# A nanobody against a Fusobacterium YchJ-like protein

This site asks a binder to satisfy two kinds of chemistry at once. An exposed strand offers backbone groups that need well-aligned hydrogen-bond partners, while the neighbouring surface mixes aromatic rings with acidic side chains. The target is a YchJ-like middle NTF2-like domain-containing protein from Fusobacterium, possibly a single domain of it, and the binder is a nanobody (VHH).

Target sequence: MSNPKTALELMKARYEAYTKGNIEFIKNTHDPKTAKGIDWKEAEEWSKNSKWLGLEIVETIAGTQFDKEGIVEFKARYVDLISGEEVVHHERSYFVKKGRHWYYKGWLPIK

Starting nanobody: DVQLVESGGGLVQPGGSLRLSCAASGRTSRIFATGWFRQAPGKAREFVVAINKYGNTSDAVSLEGRFTISRDNAKNTVYLQINSLRPEDTAVYYCASGLRPLLPSYYIANYYDYWGQGTLVTVSS

Backbone model:
């Protein structure tokens, strides 16, 4: 994948990585300080056992190529292929730029 | 080391509303996410909705937005508001809490470390 230049570009790239089961990209773009406790094998299984139905961007705040921080609020829709359960996930995500690379840092409160 | 107690179940008529509560005690500061599941007689347990400590949510689409989750951090309580109740919503409703941060796979029951005993919701026909 090319190097995302904005927080939104990274969010979309991470979504695409999930659709392809590319958890290595997810790990490499996650800020290691906030990645503690994540079970990456569980994440891979989730990604590969899901039928991904789309990504809706609700809001972006900052996160341009000239910023060091950004917020992306989104909804992701998917179906668990084992149970057939369709789920909508709504998240407000925080991104930071370190050097020339964007990283997902974690969750922010939804108002 | 976390205990969960559901309340608020009962008998309600179709089209009615209920608010279920999930009160947490013990080491509640460790809770990352709380979810609601339900089990109708003779059926498998199914995911309803979940919320993490930041307010990010996952919802079962089949429930058509009739189920809303919320948190009251001061009371260590998570609520499930159920609107437009239908007879098929009759089930035992369970709350569950998970301690570890997780990518958005909250619909998976195996994520959850602690479970309540359940509260029965009966929708008369």
């Amino acid at each position: 994948m090319s190097n995302p230049k904005t927080a939104l570009e990274l969010m979309k790239a991470r979504y695409e990585a999930y659709t392809k089961g590319n958890i290595e990209f997810i790990k490499n773009t996650h800020d290691p300080k906030t990645a503690k406790g994540i079970d990456w094998k569980e994440a891979e299984e989730w990604s590969k056992n899901s039928k991904w139905l789309g990504l809706e961007i609700v809001e972006t705040i900052a996160g341009t190529q000239f910023d060091k921080e950004g917020i992306v609020e989104f909804k992701a829709r998917y179906v668990d292929l084992i149970s057939g359960e369709e789920v909508v996930h709504h998240e407000r995500s925080y991104f930071v730029k370190k050097g020339r690379h964007w990283y997902y840092k974690g969750w922010l409160p939804i108002k | 080391d976390v205990q969960l107690v559901e309340s608020g179940g009962g008998l309600v008529q179709p089209g009615g509303s209920l608010r279920l509560s999930c009160a947490a005690s013990g080491r509640t500061s460790r809770i990352f996410a709380t979810g609601w599941f339900r089990q109708a007689p003779g059926k498998a347990r199914e995911f309803v909705v979940a919320i993490n400590k930041y307010g990010n949510t996952s919802d079962a689409v089949s429930l058509e937005g009739r189920f809303t989750i919320s948190r009251d951090n001061a009371k260590n309580t998570v609520y499930l508001q159920i609107n437009s109740l239908r007879p098929e919503d009759t089930a035992v409703y369970y709350c569950a809490s998970g301690l570890r941060p997780l990518l958005p796979s909250y619909y998976i029951a195996n994520y959850y470390d602690y479970w309540g005993q359940g509260t029965l919701v009966t929708v008369s026909s």

All structures and binding effects here are computed and would need confirming by experiment. Residues are numbered sequentially along each chain, not by an antibody scheme, and belong to the binder unless marked as the target's. Each variant is compared with the parent sequence, the best design up to that point.

Initially, CDR2 and the adjoining framework pair with the backbone of target E86–H90, and CDR3 lies against target Y18, W46 and Y78.

## CDR2 beside target W107

N52Q lengthens a CDR2 amide that only grazes target W107. The variant ranks far lower. It yields no reliable model of the complex, and so faint a contact does not explain the loss.

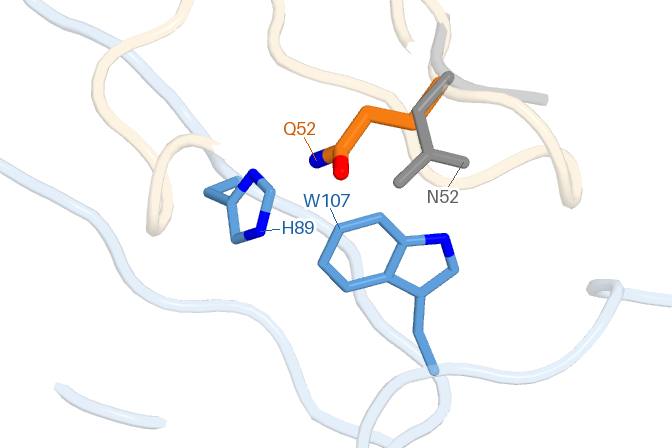
N52Q near target H89 and W107, with the old side chain gray, the new one orange and target residues blue. The close-ups each come from a single predicted structure, whose polar contacts are dashed; the text counts only contacts that most of the models share.

Y54I replaces a CDR2 ring that rests on target W107, at a position whose backbone hydrogen-bonds to that of target I110. Predicted binding is far worse. The nanobody cannot be placed with confidence, perhaps because a branched aliphatic group stands in poorly for a flat ring against tryptophan.

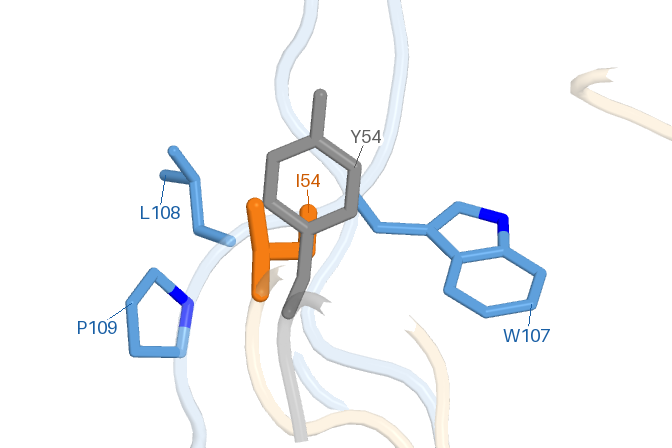
Y54I beside target W107, L108 and P109.

Y54I/P101N combines that substitution with replacement of a CDR3 proline that brushes target K36, G37, I38 and W107. This variant also ranks far lower. Its placement is again uncertain, and since Y54I alone does as much, little can be said about P101N.

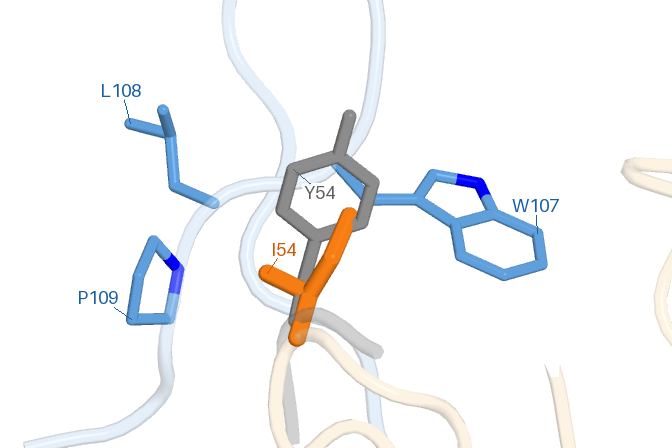
The Y54I substitution of this pair, with target W107, L108 and P109.

## CDR3 between helix and sheet

Y107F removes the hydroxyl from a CDR3 tyrosine lying against target W46, Y78, D80 and V87. The ranking is essentially unchanged, and the parent sequence stays. Phenylalanine keeps the same partners, suggesting that the hydroxyl adds little here.

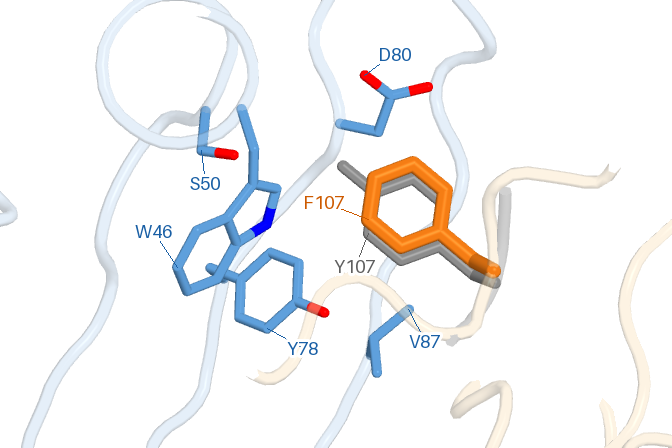
Y107F among target W46, S50, Y78, D80 and V87.

S105F puts a ring in place of a small CDR3 serine that contacts target W46. It is expected to be a stronger binder and becomes the parent sequence. F105 reaches target Y18, W46, S47 and W52, probably filling an aromatic hollow that serine leaves open. P104 shifts from target W46 toward target Y18 and W52, and Y107 also leaves target W46.

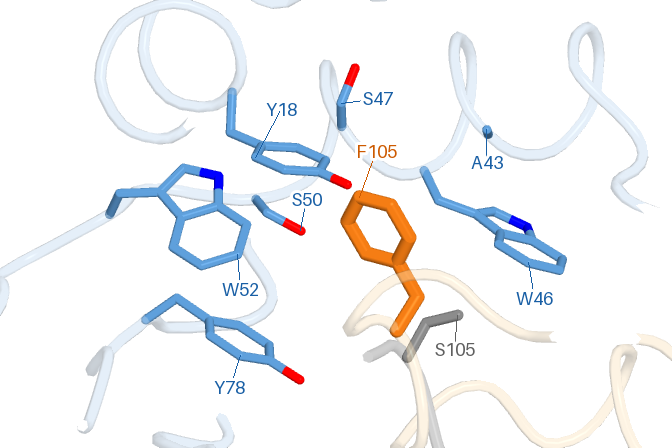
S105F with target Y18, W46, S47, W52 and Y78.

## The strand edge and neighbouring CDR3 contacts

Y54S/S58T changes the ring on target W107 and a CDR2 serine that hydrogen-bonds to target H89. The pair is far inferior by the score. T58 keeps that bond and adds packing against target V87 and H89, while S54 makes a backbone bond to target I110 but leaves the tryptophan. Losing the ring is a plausible cause, in line with Y54I, although S58T is not tested alone.

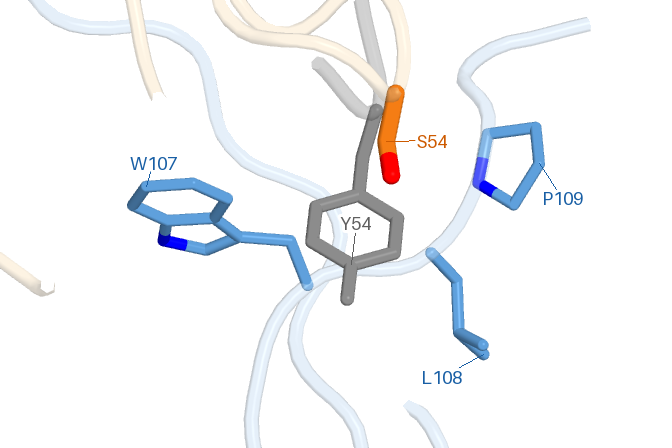
Y54S beside target W107, L108 and P109.

Y107V shrinks the tyrosine, which in this parent hydrogen-bonds to target S50 and touches target Y78, D80 and V87. The variant ranks far higher and is carried forward. Valine gives up the hydrogen bond, keeps the other partners and adds target E85. Since phenylalanine made no difference earlier, the gain may come from a compact side chain fitting better than either ring.

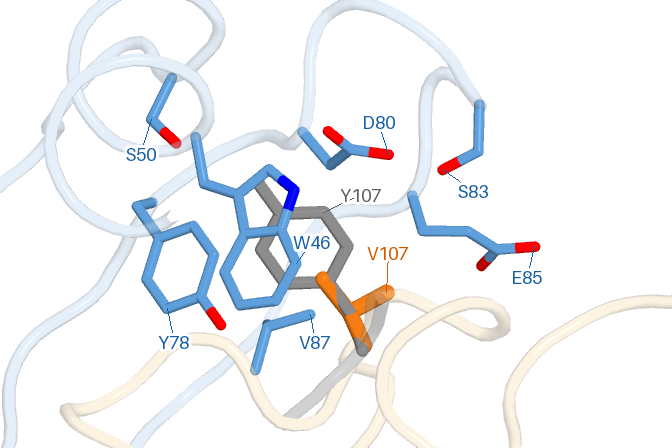
Y107V with target S50, Y78, D80, E85 and V87.

P101Y exchanges the proline, now against target G37, for a large aromatic residue. It is expected to hurt badly. Y101 meets target I38 and W107, but L103, P104 and V107 lose their contacts with target W40, Y18 and Y78, respectively. The added bulk or the loss of proline's rigidity may unsettle the rest of CDR3.

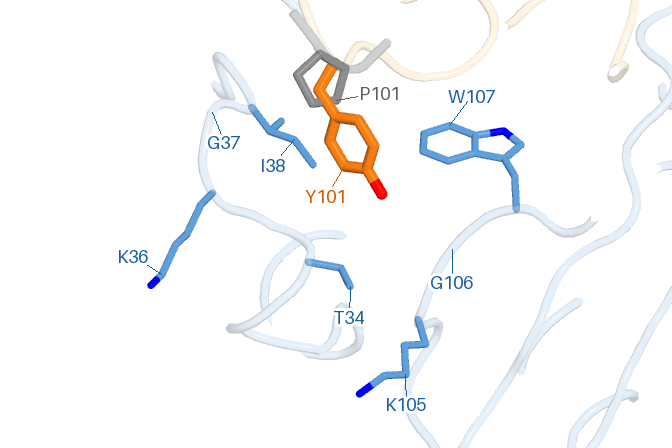
P101Y near target G37, I38 and W107.

S58V/L103Q replaces the serine bonded to target H89 and a CDR3 leucine touching target I38 and W40. The result is predicted to bind far worse. V58 lies against target V87 and H89 without the hydrogen bond, and T57 loses its backbone bond to target H89. Q103 turns to target Y104 and W107, hydrogen-bonding to the tyrosine, while P104 trades target Y18 and W52 for W46. Either the disturbed strand pairing or the shifted loop could be responsible.

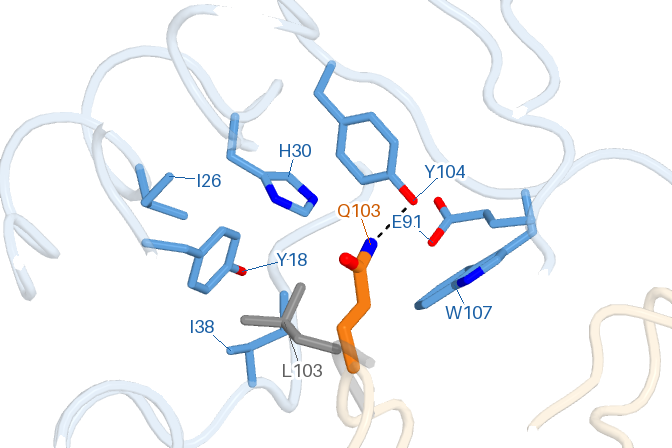
L103Q with target Y18, I38, Y104 and W107.

## CDR2 polar contacts and the flanks of CDR3

N56F replaces a CDR2 asparagine that sits against target E91, W107 and I110 and hydrogen-bonds to the backbone of target R92 and L108. It ranks far lower. No dependable binding geometry emerges, consistent with a ring being unable to supply the amide's hydrogen bonds.

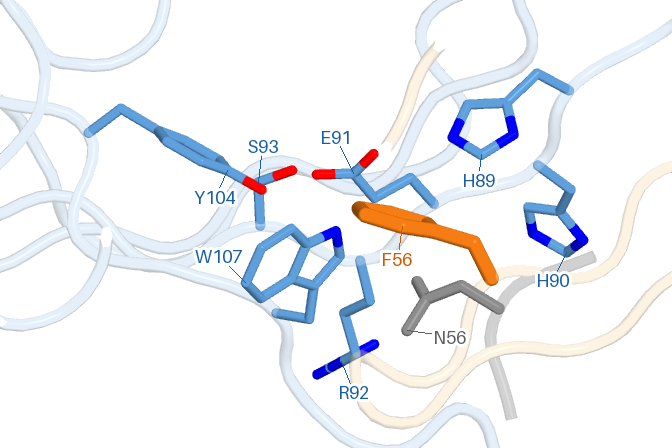
N56F laid onto the earlier design's pose, near target E91, R92 and W107.

S58G/R100Y removes both the hydroxyl bonded to target H89 and the CDR3 salt bridge to target E42. A far weaker binder is expected. G58 only skims the strand, Y100 finds no lasting partner, and F105 loses target Y18 and S47. The polar losses probably matter, but their shares cannot be separated.

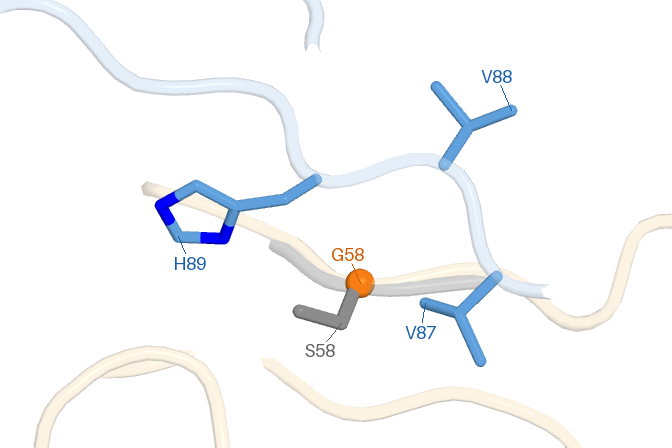
S58G beside target V87, V88 and H89.

Y106I changes a CDR3 tyrosine resting on target H89. By the score, it is far inferior. Isoleucine has no persistent target contact, P104 loses target W52 and its backbone bond to target Y78, and F105 loses target S47. The tyrosine may both cover the histidine and brace the loop.

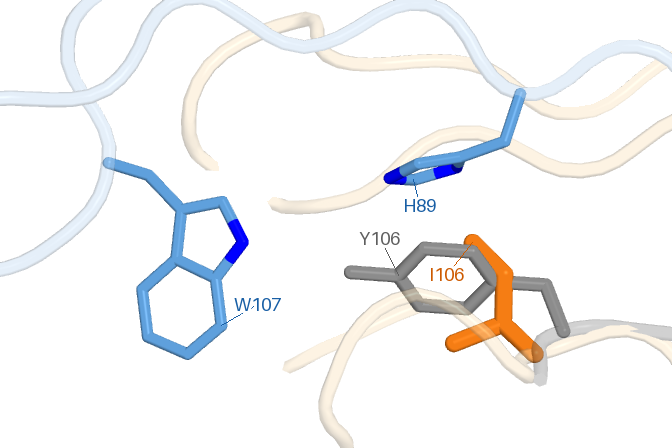
Y106I near target H89 and W107.

V107Y/Y111Q restores tyrosine where valine touches target Y78, D80, E85 and V87, and replaces a CDR3 tyrosine that grazes target W46. The variant ranks far lower. Y107 regains its bond to target S50 but loses target E85, while Q111 meets target E42. Undoing Y107V could account for the drop, so the effect of Y111Q remains unclear.

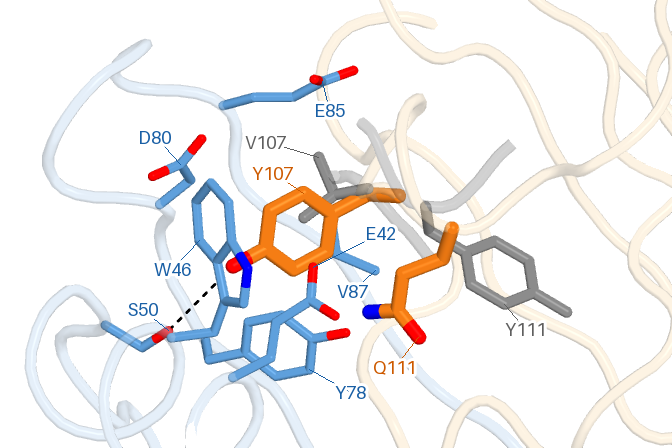
V107Y/Y111Q with target E42, W46, S50, Y78, E85 and V87.

N56K puts a long, positive side chain in place of the asparagine that bonds to the backbone of target R92 and L108. Binding is predicted to be far worse. The complex cannot be modelled reliably. Despite the nearby acid of target E91, lysine probably cannot reproduce the short amide's geometry.

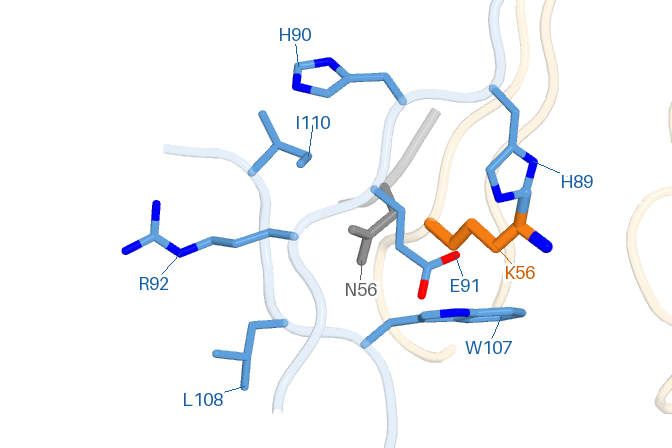
N56K near target E91, R92, L108 and I110.

## The aromatic patches

F105M swaps the ring contacting target Y18, W46, S47, W52 and Y78 for a flexible chain. The substitution is expected to hurt. M105 lies along the helix at target E42, A43 and W46, and P104 returns to target W46 from Y18 and W52. As with serine, this suggests that the hollow is better filled by a ring.

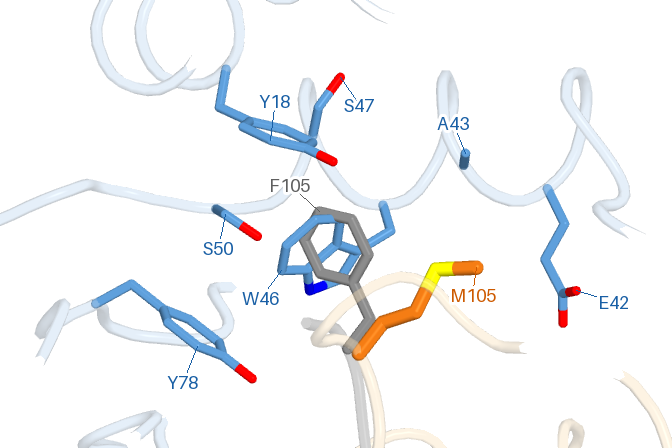
F105M with target Y18, E42, A43, W46 and Y78.

N56Y offers a ring with a hydroxyl in place of the amide bonded to target R92 and L108. It ranks far below the parent sequence. As with phenylalanine and lysine, the model is too uncertain to assign contacts, which points to a need for asparagine's size and bonding pattern.

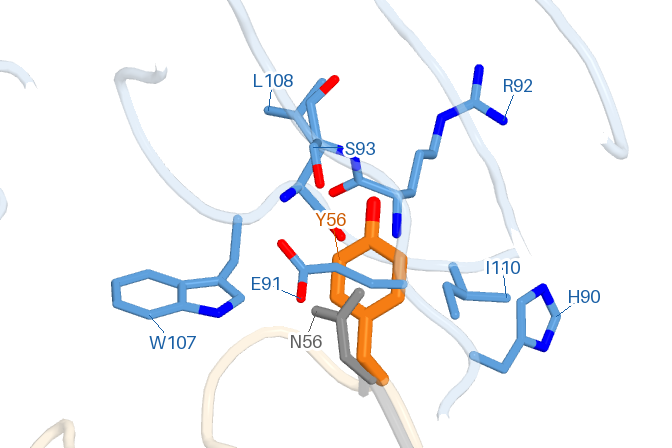
N56Y laid onto the earlier design's pose, near target E91, R92, W107 and L108.

L102F enlarges a CDR3 leucine that leans on target W46. The variant is expected to be a weaker binder. F102 contacts target E42 instead, and although P101 gains target W107, L103 loses target W40. Trading a tryptophan neighbour for a glutamate is probably a poor exchange for a hydrophobic group.

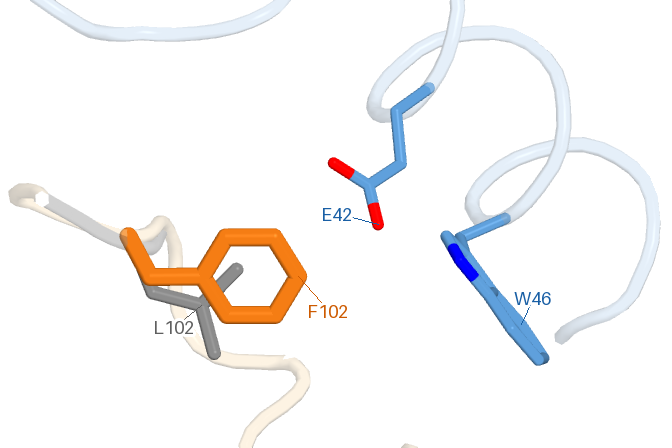
L102F beside target E42 and W46.

L103M/P104F changes the leucine on target I38 and W40 together with a proline that touches target Y18, W52 and H89 and makes a backbone bond to target Y78. The pair ranks higher and is kept. F104 retains the proline's contacts and extends to target F74 and A76. M103 moves to target Y18 and Y104 and adds a backbone bond to target H89. P101 gains target W107 as N56 loses it. Fuller packing against the sheet is a likely reason, though neither substitution is tested alone.

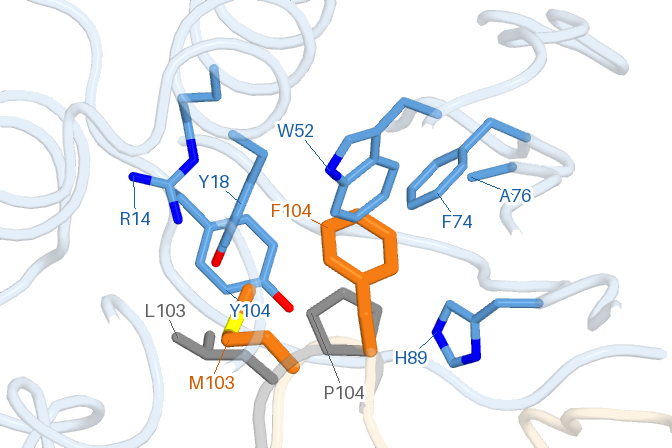
L103M/P104F with target Y18, W52, F74, A76, H89 and Y104.

## The resulting complex

The best design overall carries L103M/P104F/S105F/Y107V, all in CDR3. It ranks far higher than the starting nanobody, and its interface is predicted with confidence.

Final nanobody: DVQLVESGGGLVQPGGSLRLSCAASGRTSRIFATGWFRQAPGKAREFVVAINKYGNTSDAVSLEGRFTISRDNAKNTVYLQINSLRPEDTAVYYCASGLRPLMFFYVIANYYDYWGQGTLVTVSS

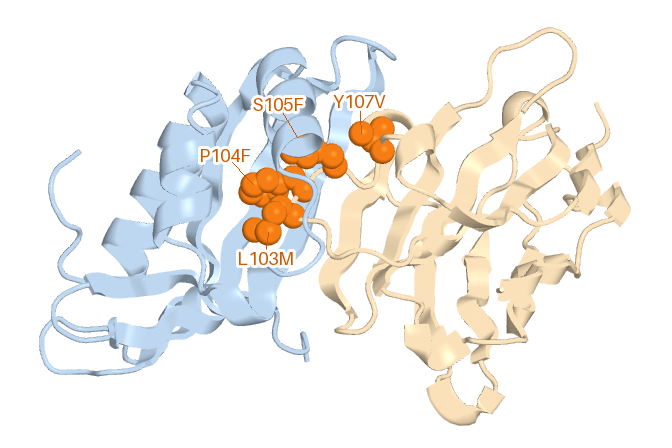
The whole final complex, with the target pale blue, the binder pale orange and side chains that differ from the start as orange spheres.

## What this target wants

The predictions favor keeping the strand pairing of T57, D59 and V61 with target E86–H90, along with the starting CDR2 side chains. Y54 supplies a ring for target W107, and N56 a short amide for the backbone of target R92 and L108. N52 is best left alone despite its light contact. The S58 hydroxyl on target H89 and the R100 salt bridge to target E42 also look worth keeping, though both are changed only in paired substitutions.

In CDR3, the predictions favor hydrophobic side chains matched to each space: phenylalanine at 105 among target Y18, W46 and W52, methionine and phenylalanine together at 103 and 104, tyrosine at 106 on target H89, and compact valine at 107 beside target Y78 and V87. They disfavor rings at 101, 102 and 107, aliphatic replacements for the rings at 54, 105 and 106, and bulky or positively charged side chains at 56.